Nanobody design against an IS630 family transposase

The starting design was a nanobody (VHH) that sat across helices and strands of an IS630 family transposase from unclassified Microcystis, mostly through its CDR2 and CDR3 loops. All structures and outcomes here were computed rather than measured, so real binding may differ.

Target sequence: GVGKTPDEWELEVKLPILEELKKQEKRGEIEIGYLDEMGWDSKPCIPYAWQPEKTTIKLPPIEGKRLNILGIMKRDNQLFYETQVGTVTSEIVINFLDKYCQNIQKKTVIIIDQASIHTSDVFMEKLEEWEKKNLKIFWLPTYSSHLNLIEILWRFLKYEWIEFSAYKDRKSLLAYVKKVLDNFGSEYVINFA

Starting nanobody: QVQLQESGGGLVMTGGSLRLSCAVSGRTFSRQPIAWFRQAPGKEREFVSGMFLAFDFGYSADSVKDRFTISRDKTKNTVYLQMNSLKPEDTAVYYCAASSRYQPGVGILEGSYDYWGQGTQVTVSS

Computed backbone of the complex, before any changes:
């Protein structure tokens, strides 16, 4: 067509910025943290690769609300995380970022997707405060979650590192998730090339 | 409240250069989107250049990106549009626009902006 679509424009503008940020990180000028949330359904399903006889094994429903995790991961396998039972709201993400800000020591850019909880008015109202504490938010282009490196951690956690027995109830799942995440960077490692 | 004042327009020969300025007063806009639009006679207003202020990154419409550069003075609430190699097709009223809200995307549409200057005329003669 004659002009670019809004999605094409967003990619054209933001991809060069992301590449420059990665160069700044390599030079030690900034830190980049990748923020995302993940959770489990109340009715988890065991991955096919773990199931004998090619059948789907479904665990009994776990009572109540979903288990969610908020995480900020760095490329060198550092992780700051919290668990949340129930809905993750903008206020929960804001509080999570406020806690993260207390520990940063150099300029930090947090990579985040454009989910509604990350683009709400209350979230936007915090941007100036965070920048005064050396933290900037970089929203990935829409439909670009594959650029958020913490997605790789979520895949390893969900499909590789959590054992079948952890899914018997929420208490077991939470305990195993914490075991893995507390040992991310030592016993559990991802090589980001 | 935000007020925008454009300046720097005028008459120039084909191949010449102009630098437009947009002075922003009232509220500090160091972090909010700012863009230039233009409207030629008989045409719709169109995006020219914008700046993703959080990372000091400027971008321009394909038709002008080799010739126009947007920039800002970090110590002032002033944004500039450097226009080089001007063509008669660039003749238009140029508008500076700003948003009252920080937004996650890039602003190339008029609807992204709720504060507008009165415009400055640029006329490129043969």
């Amino acid at each position: 067509g004659v002009g670019k679509t809004p999605d094409e424009w967003e990619l054209e503008v933001k991809l060069p910025i992301l590449e420059e940020l990665k160069k700044q990180e390599k030079r030690g000028e900034i830190e980049i943290g990748y923020l995302d949330e993940m959770g489990w359904d109340s009715k988890p399903c065991i991955p096919y690769a773990w199931q004998p006889e090619k059948t789907t094994i479904k665990l009994p429903p776990i009572e109540g609300k979903r288990l969610n995790i908020l995480g900020i991961m760095k490329r060198d396998n550092q992780l700051f995380y919290e668990t949340q039972v129930g809905t993750v709201t903008s206020e929960i993400v804001i509080n999570f970022l406020d806690k993260y800000c207390q520990n940063i020591q150099k300029k930090t850019v947090i990579i985040i997707d454009q989910a509604s909880i990350h683009t709400s008015d209350v979230f936007m109202e915090k941007l100036e405060e965070w920048e005064k504490k050396n933290l900037k938010i970089f929203w990935l282009p829409t439909y670009s979650s594959h650029l958020n490196l913490i997605e790789i951690l979520w895949r390893f956690l969900k499909y590789e590192w959590i054992e079948f027995s952890a899914y018997k109830d929420r208490k077991s799942l939470l305990a195993y998730v914490k075991k893995v995440l507390d040992n991310f960077g030592s016993e559990y490692v991802i090589n980001f090339a | 409240q935000v007020q925008l004042q454009e300046s720097g327009g005028g008459l120039v020969m084909t191949g010449g250069s102009l630098r437009l300025s947009c002075a922003v007063s009232g509220r500090t806009f160091s972090r909010q989107p700012i863009a230039w639009f233009r409207q030629a006679p008989g045409k719709e207003r169109e995006f020219v250049s914008g700046m993703f202020l959080a990372f000091d990154f400027g971008y321009s419409a394909d038709s002008v990106k080799d010739r126009f550069t947007i920039s800002r003075d970090k110590t002032k609430n002033t944004v500039y549009l450097q226009m080089n190699s001007l063509k008669p097709e660039d003749t238009a009223v140029y508008y500076c626009a700003a948003s009252s809200r920080y937004q996650p995307g890039v602003g190339i549409l008029e609807g992204s902006y709720d504060y507008w200057g009165q415009g400055t005329q640029v006329t490129v003669s043969s």

Numbering runs sequentially along each chain and follows no antibody scheme. In CDR2, F55 lay on a largely hydrophobic patch formed by target I17, L21, V109, K136 and F138, while A54 made a backbone hydrogen bond to target K136. Binder F52, F57 and Y59 lined the helical face carrying target W9, V13 and I17, and binder F47, V106 and I108 also gathered around that tryptophan. In CDR3, Y102 and P104 met target W139. Salt bridges joined binder R31, D62 and R101 to target E131, K4 and D121, respectively.

Step 1, A54E, left predicted affinity about the same. Like alanine, the glutamate in CDR2 made a backbone hydrogen bond to target K136. Its negative charge came close to target E131 without an evident net penalty. The starting design remained the best design so far.

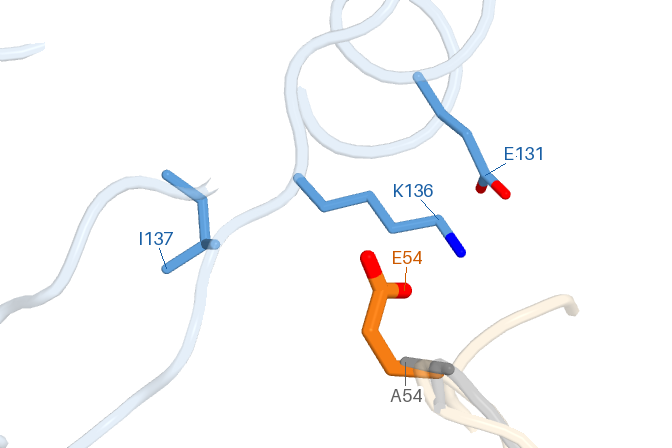
A54E beside target E131, K136 and I137, with the old side chain in gray, the new one in orange and target residues in blue. Each close-up shows one of several predicted models, with close polar atoms joined by dashes; the text follows the consensus of the predictions, so the two can differ.

Step 2 combined R31N, F55V and Y102F, and predicted binding was weaker. In CDR1, N31 gave up the salt bridge to target E131. V55 still touched target I17 and L21 but fell short of V109, K136 and F138, whereas binder F102 kept the tyrosine's contacts. Poorer filling of the hydrophobic patch was a plausible cause, though it was not isolated.

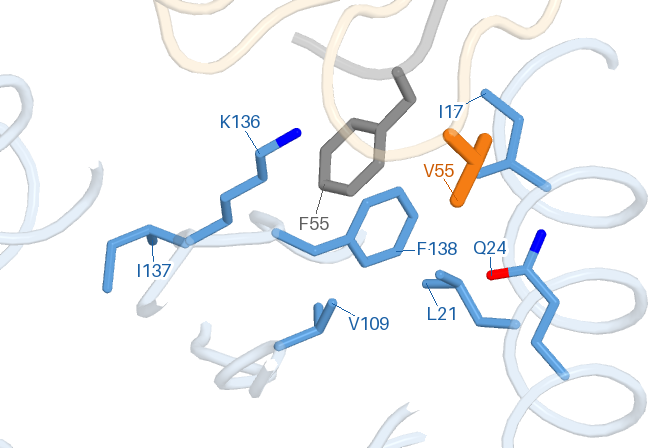
F55V among target I17, L21, V109, K136 and F138.

In step 3, R31T, V106T and I108W together had a roughly neutral predicted effect. T31 exchanged the salt bridge for contact with target W139. In CDR3, T106 lost target V13, and W108 rested on target P6 instead of W9. New polar links, from binder R27 to target E128 and binder S30 to target E131, may have offset the losses. None of the mutations was kept.

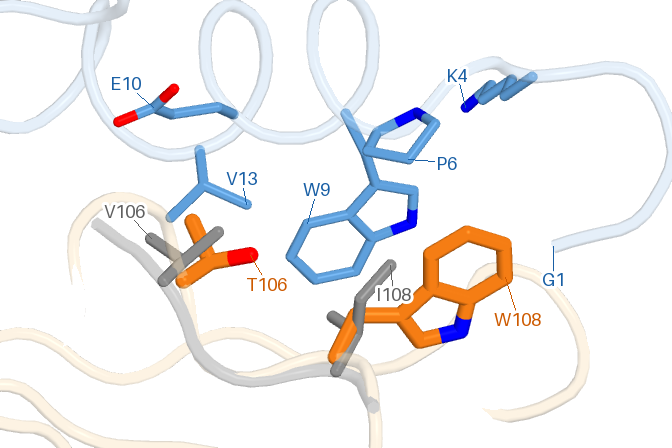
V106T and I108W with target P6, W9, E10 and V13.

Step 4, P104N, was predicted to stabilize the complex. The asparagine in CDR3 retained proline's backbone hydrogen bond to target K14 and its contacts with T119, M124 and W139. It also hydrogen-bonded to target Q114, which proline had only leaned against, so pairing an amide with this polar neighbour probably helped. This became the best design so far.

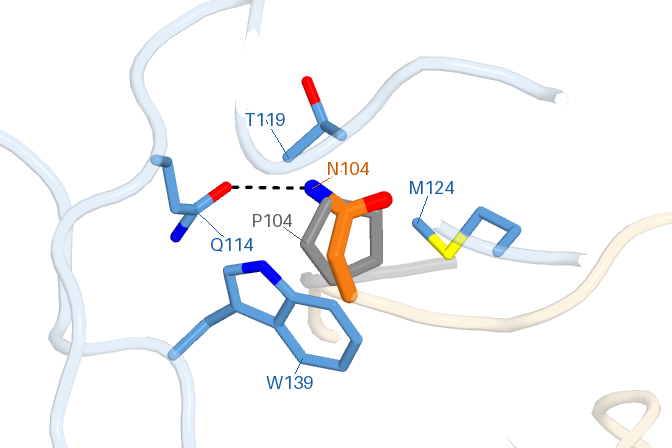
P104N with target Q114, T119, M124 and W139.

Step 5 introduced I108P, and predicted affinity was much lower. Proline still touched target W9, but binder N104 lost its backbone bond to target K14 and its packing against T119 and M124. Proline restricts the backbone, and here it probably reshaped CDR3, with consequences several residues away. Isoleucine stayed.

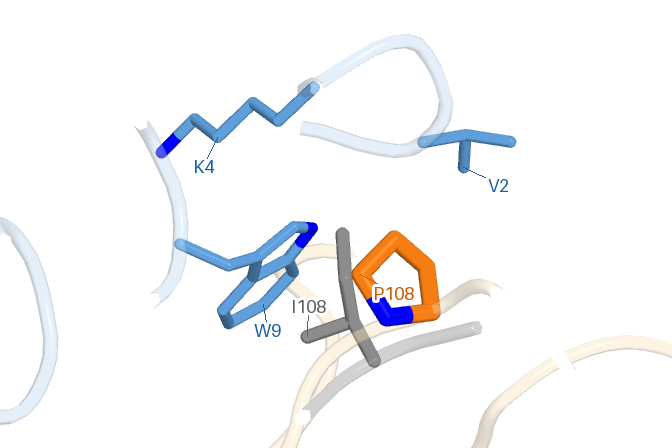
I108P near target V2, K4 and W9, with the old binder laid onto the new pose.

Step 6 made R31Y, F57Y and the reversion N104P, and the predicted effect was positive. Where arginine had met target E128 and E131, Y31 lay against L127, I137 and W139 and hydrogen-bonded to the I137 backbone. Y57 kept the phenylalanine's contacts, and P104 gave up the hydrogen bond to target Q114. Y31, offering both a ring and a hydroxyl, seemed the likeliest contributor, but was not tested alone. All three mutations were carried forward.

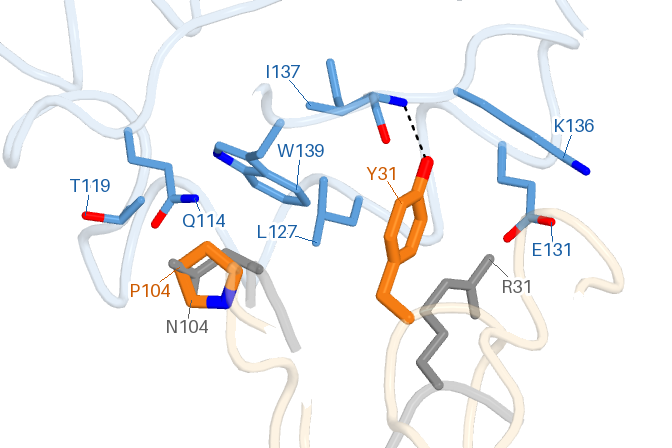
N104P and R31Y with target Q114, T119, L127, E131, I137 and W139.

With Y31H and Y59I in step 7, predicted binding was far weaker. The smaller H31 held on to target L127 but lost I137, W139 and the hydrogen bond. I59 still touched target W9 and V13. The contacts pointed to position 31, although removing the ring at 59 may also have mattered.

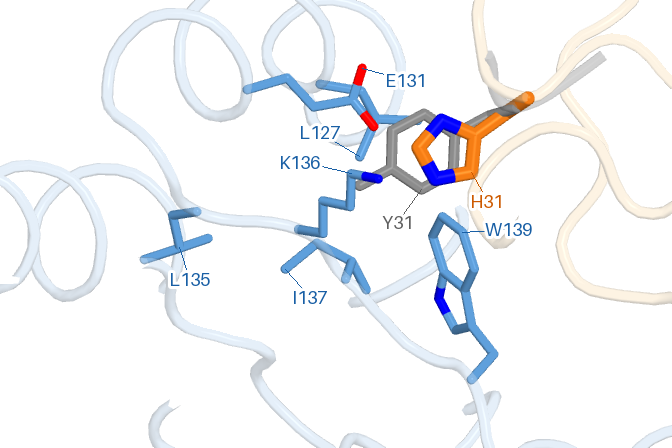
Y31H beside target L127, E131, I137 and W139.

Step 8, G105R with I108V, made little difference to predicted affinity. Glycine had only grazed the target, whereas R105 formed a salt bridge with target D7 and lay against E10. V108 stayed on target W9. The added bridge brought no clear net gain, perhaps because exposed charges are already well satisfied by water, and the step 6 design stood.

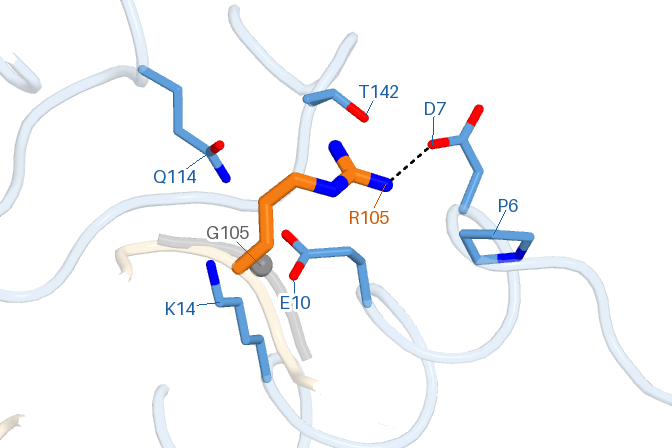
G105R near target D7, E10, K14 and Q114.

F52P and Y102N, in step 9, were predicted to destabilize the complex. F52 had covered target V13, K14 and I17, but proline made no lasting contact. N102 kept target M124 and exchanged W139 for L127. Either missing aromatic ring could have been responsible, as could proline's constraint on CDR2.

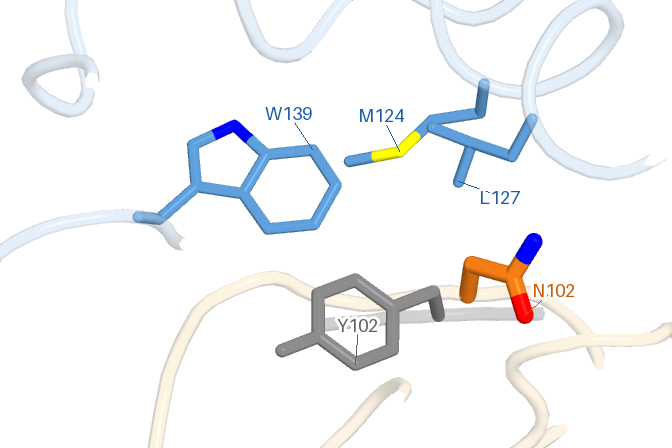
Y102N with target M124, L127 and W139.

Step 10 paired A54L with Y59E, and the predicted effect was strongly negative. L54 touched target K136 but no longer made the backbone hydrogen bond. E59 remained against target W9 and V13, putting a charge on a nonpolar surface where a ring had been. Both changes were plausible liabilities.

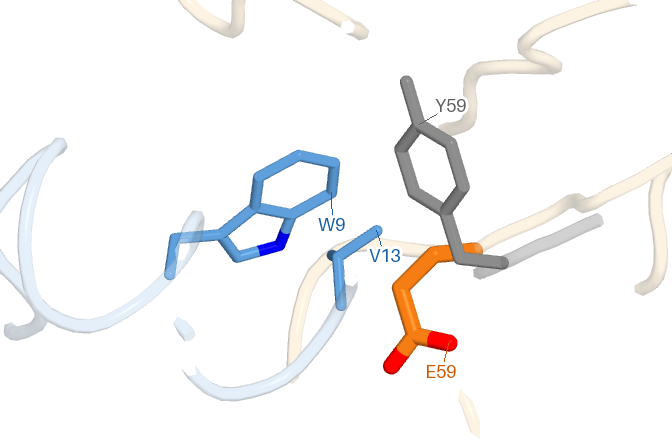
Y59E beside target W9 and V13.

After P104I and I108A in step 11, predicted binding was essentially unchanged. I104 reproduced proline's contacts, including the backbone bond to target K14, and even the small A108 reached target W9. Both positions seemed to tolerate these aliphatic replacements, but neither was adopted.

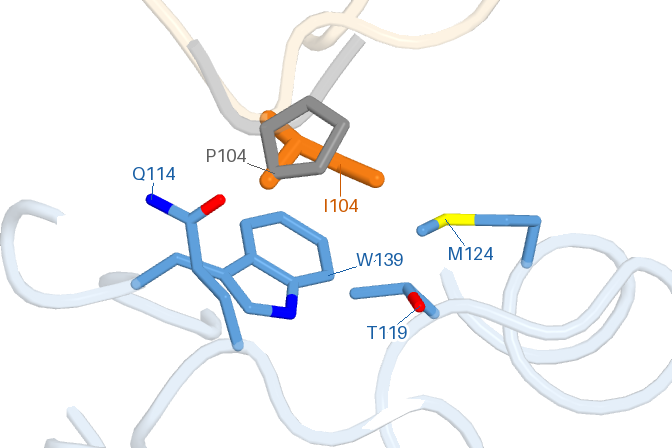
P104I with target Q114, T119, M124 and W139.

Step 12 brought F52Y, Y57K and I108V, with predicted affinity staying about level. Y52 kept target K14 and I17 but lost V13, K57 retained target I17 while losing V13 and P16, and V108 still met target W9. The contacts did not explain why this thinner coverage cost so little. The step 6 design remained the best design so far.

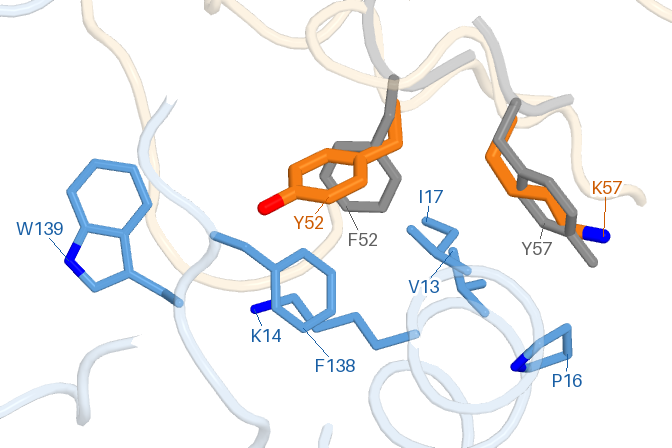
F52Y and Y57K with target V13, K14, P16 and I17.

Step 13, Y31T with Y59M, was predicted to destabilize the complex greatly. T31 lost the tyrosine's packing and hydrogen bond and merely brushed target E131. M59 kept target W9 but not V13, and binder F52 and V106 also lost contacts along that helix. As in step 7, both tyrosines were replaced at once, so their contributions could not be separated.

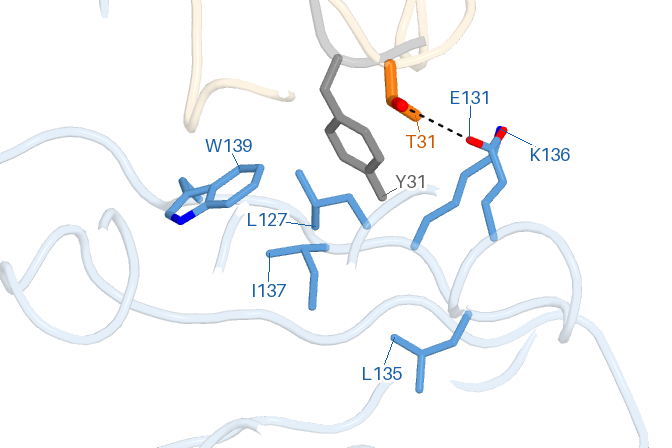
Y31T near target L127, E131, I137 and W139.

In step 14, S30N and F55R gave much lower predicted affinity. N30 lost serine's hydrogen bond to target E131, and R55 found no stable contact in place of the phenylalanine's extensive packing. Binder Y31 also shifted from target I137 and W139 toward E131. A charged side chain was probably a poor match for the hydrophobic patch, and may have unsettled the pose.

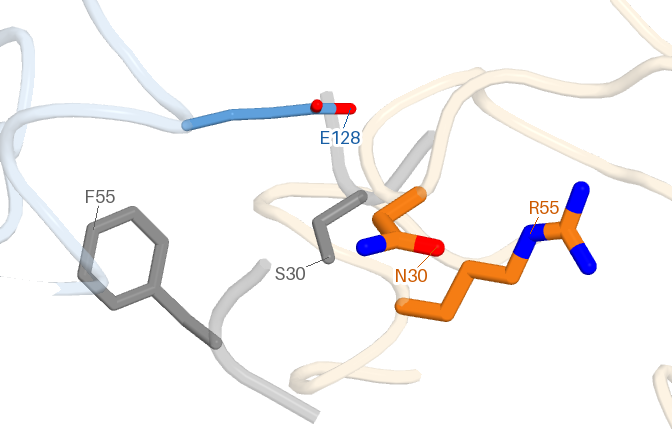
F55R and S30N with target E128, the old binder overlaid on the new pose.

Step 15 combined S30D, Y31H and V106L, and predicted binding was much weaker. D30 replaced a hydrogen bond to target E131 with a nearby like charge. H31 bonded to that glutamate but left target I137 and W139, while L106 kept valine's contacts and added target W9. Repulsion and the missing tyrosine seemed the more likely causes.

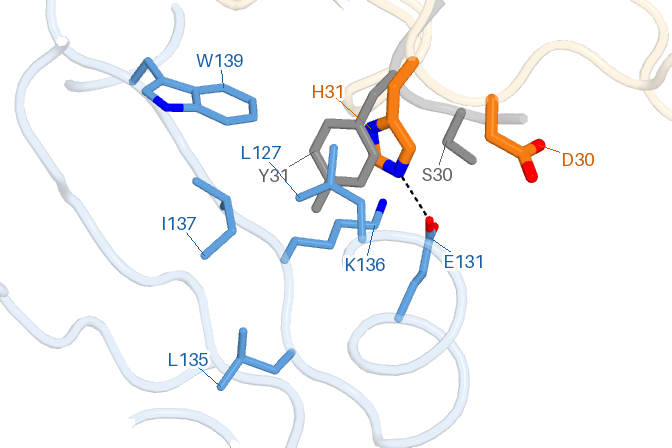
Y31H and S30D with target L127, E131, I137 and W139.

R101Y, alone in step 16, had no appreciable predicted effect. The salt bridge from CDR3 to target D121 disappeared, and tyrosine found no regular partner, suggesting that the bridge had contributed little. Arginine was retained.

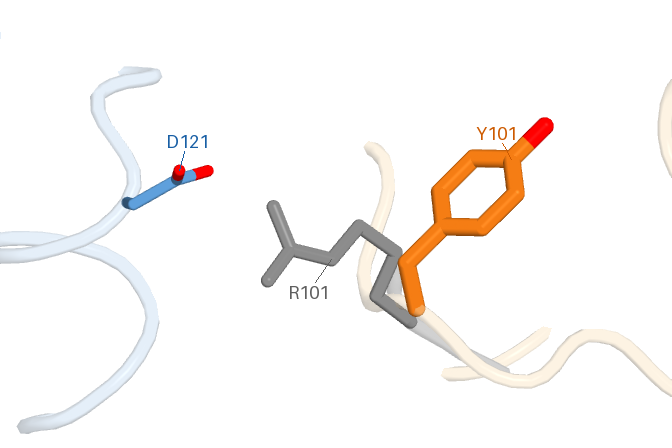
R101Y near target D121.

For A54W, Y102L and P104L in step 17, the predicted effect was sharply negative. W54 kept its backbone bond and gained packing against target L127, K136 and W139. L102 lost target W139, and L104 matched proline's contacts. Meanwhile, binder S30 and Y31 lost their hydrogen bonds to target E131 and I137. The bulky tryptophan may have crowded the surface that CDR1 had been using.

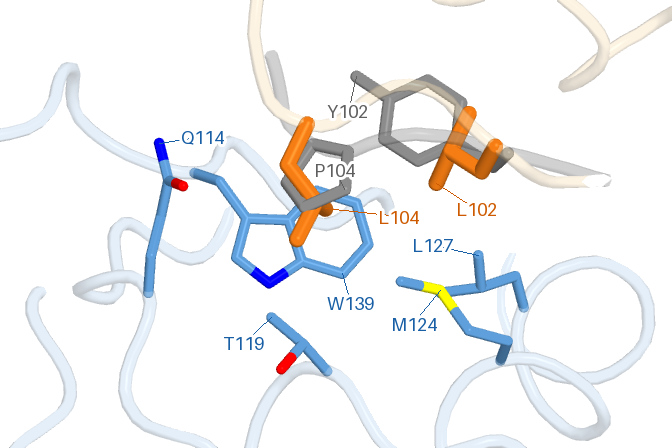
P104L and Y102L with target Q114, T119, M124, L127 and W139.

Step 18 applied F52Y and P104N, and predicted affinity was higher than for the step 6 design. Y52 kept only target I17 from the phenylalanine's contacts. N104 left the site at target Q114, T119, M124 and W139, instead hydrogen-bonding to E10 and resting against K14. Asparagine had also helped in step 4, which made it the likelier contributor, though its partner differed here and F52Y was not isolated. Both mutations were kept.

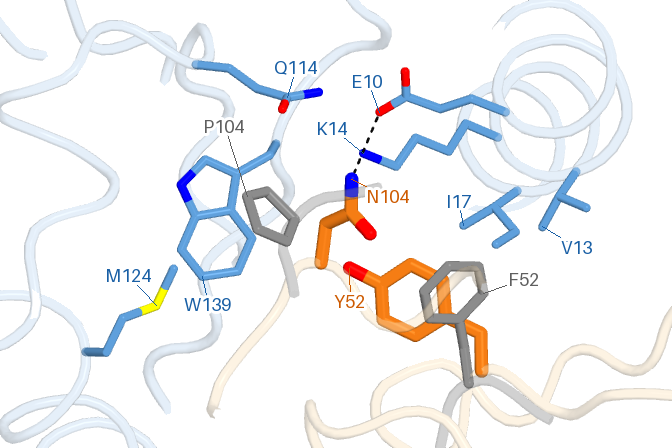
P104N and F52Y with target E10, K14, I17, Q114 and W139.

The step 18 design was the best overall, differing from the start by R31Y, F52Y, F57Y and P104N. Its predicted binding was far stronger than the starting design's, and its interface was modelled with confidence.

Final nanobody: QVQLQESGGGLVMTGGSLRLSCAVSGRTFSYQPIAWFRQAPGKEREFVSGMYLAFDYGYSADSVKDRFTISRDKTKNTVYLQMNSLKPEDTAVYYCAASSRYQNGVGILEGSYDYWGQGTQVTVSS

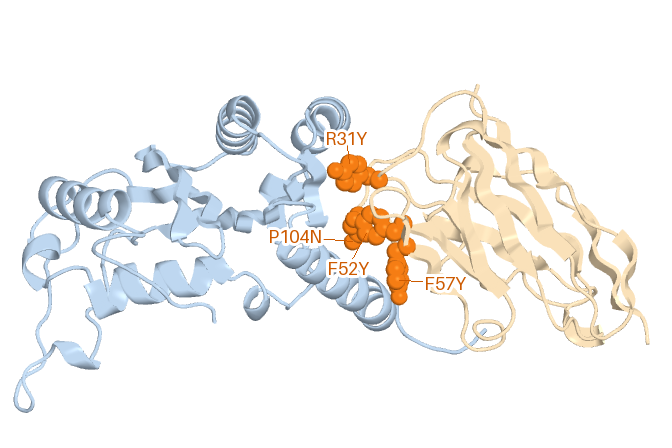
The whole final complex, with the target in pale blue, the binder in pale orange and the side chains that differ from the start as orange spheres.

Against this target, the predictions favored aromatic side chains on the nonpolar surfaces, supported by hydrogen bonds to the strand around target K136 and I137. Binder position 55 appeared to need a large hydrophobic group, such as phenylalanine, spanning target I17, L21 and F138. Tyrosine suited position 31, where it reached target L127, W139 and the I137 backbone, and position 59, over target W9 and V13. The favored designs also had rings at binder 52, 57 and 102, a small alanine at 54, serine at 30 facing target E131, and preferably a hydrogen-bonding asparagine at 104. Much of this evidence came from combined mutations, so individual assignments remained inferences.

The predictions disfavored proline at binder 108, which otherwise tolerated a range of sizes. They also went against combinations that shrank Y31, placed a small or charged residue at 55, replaced Y59, removed the rings at both 52 and 102, put bulky hydrophobic groups at 54 or set an acid at 30. Salt bridges from binder 101 or 105 made little apparent difference, so the predictions favored preserving aromatic packing and well-placed hydrogen bonds over adding charge pairs.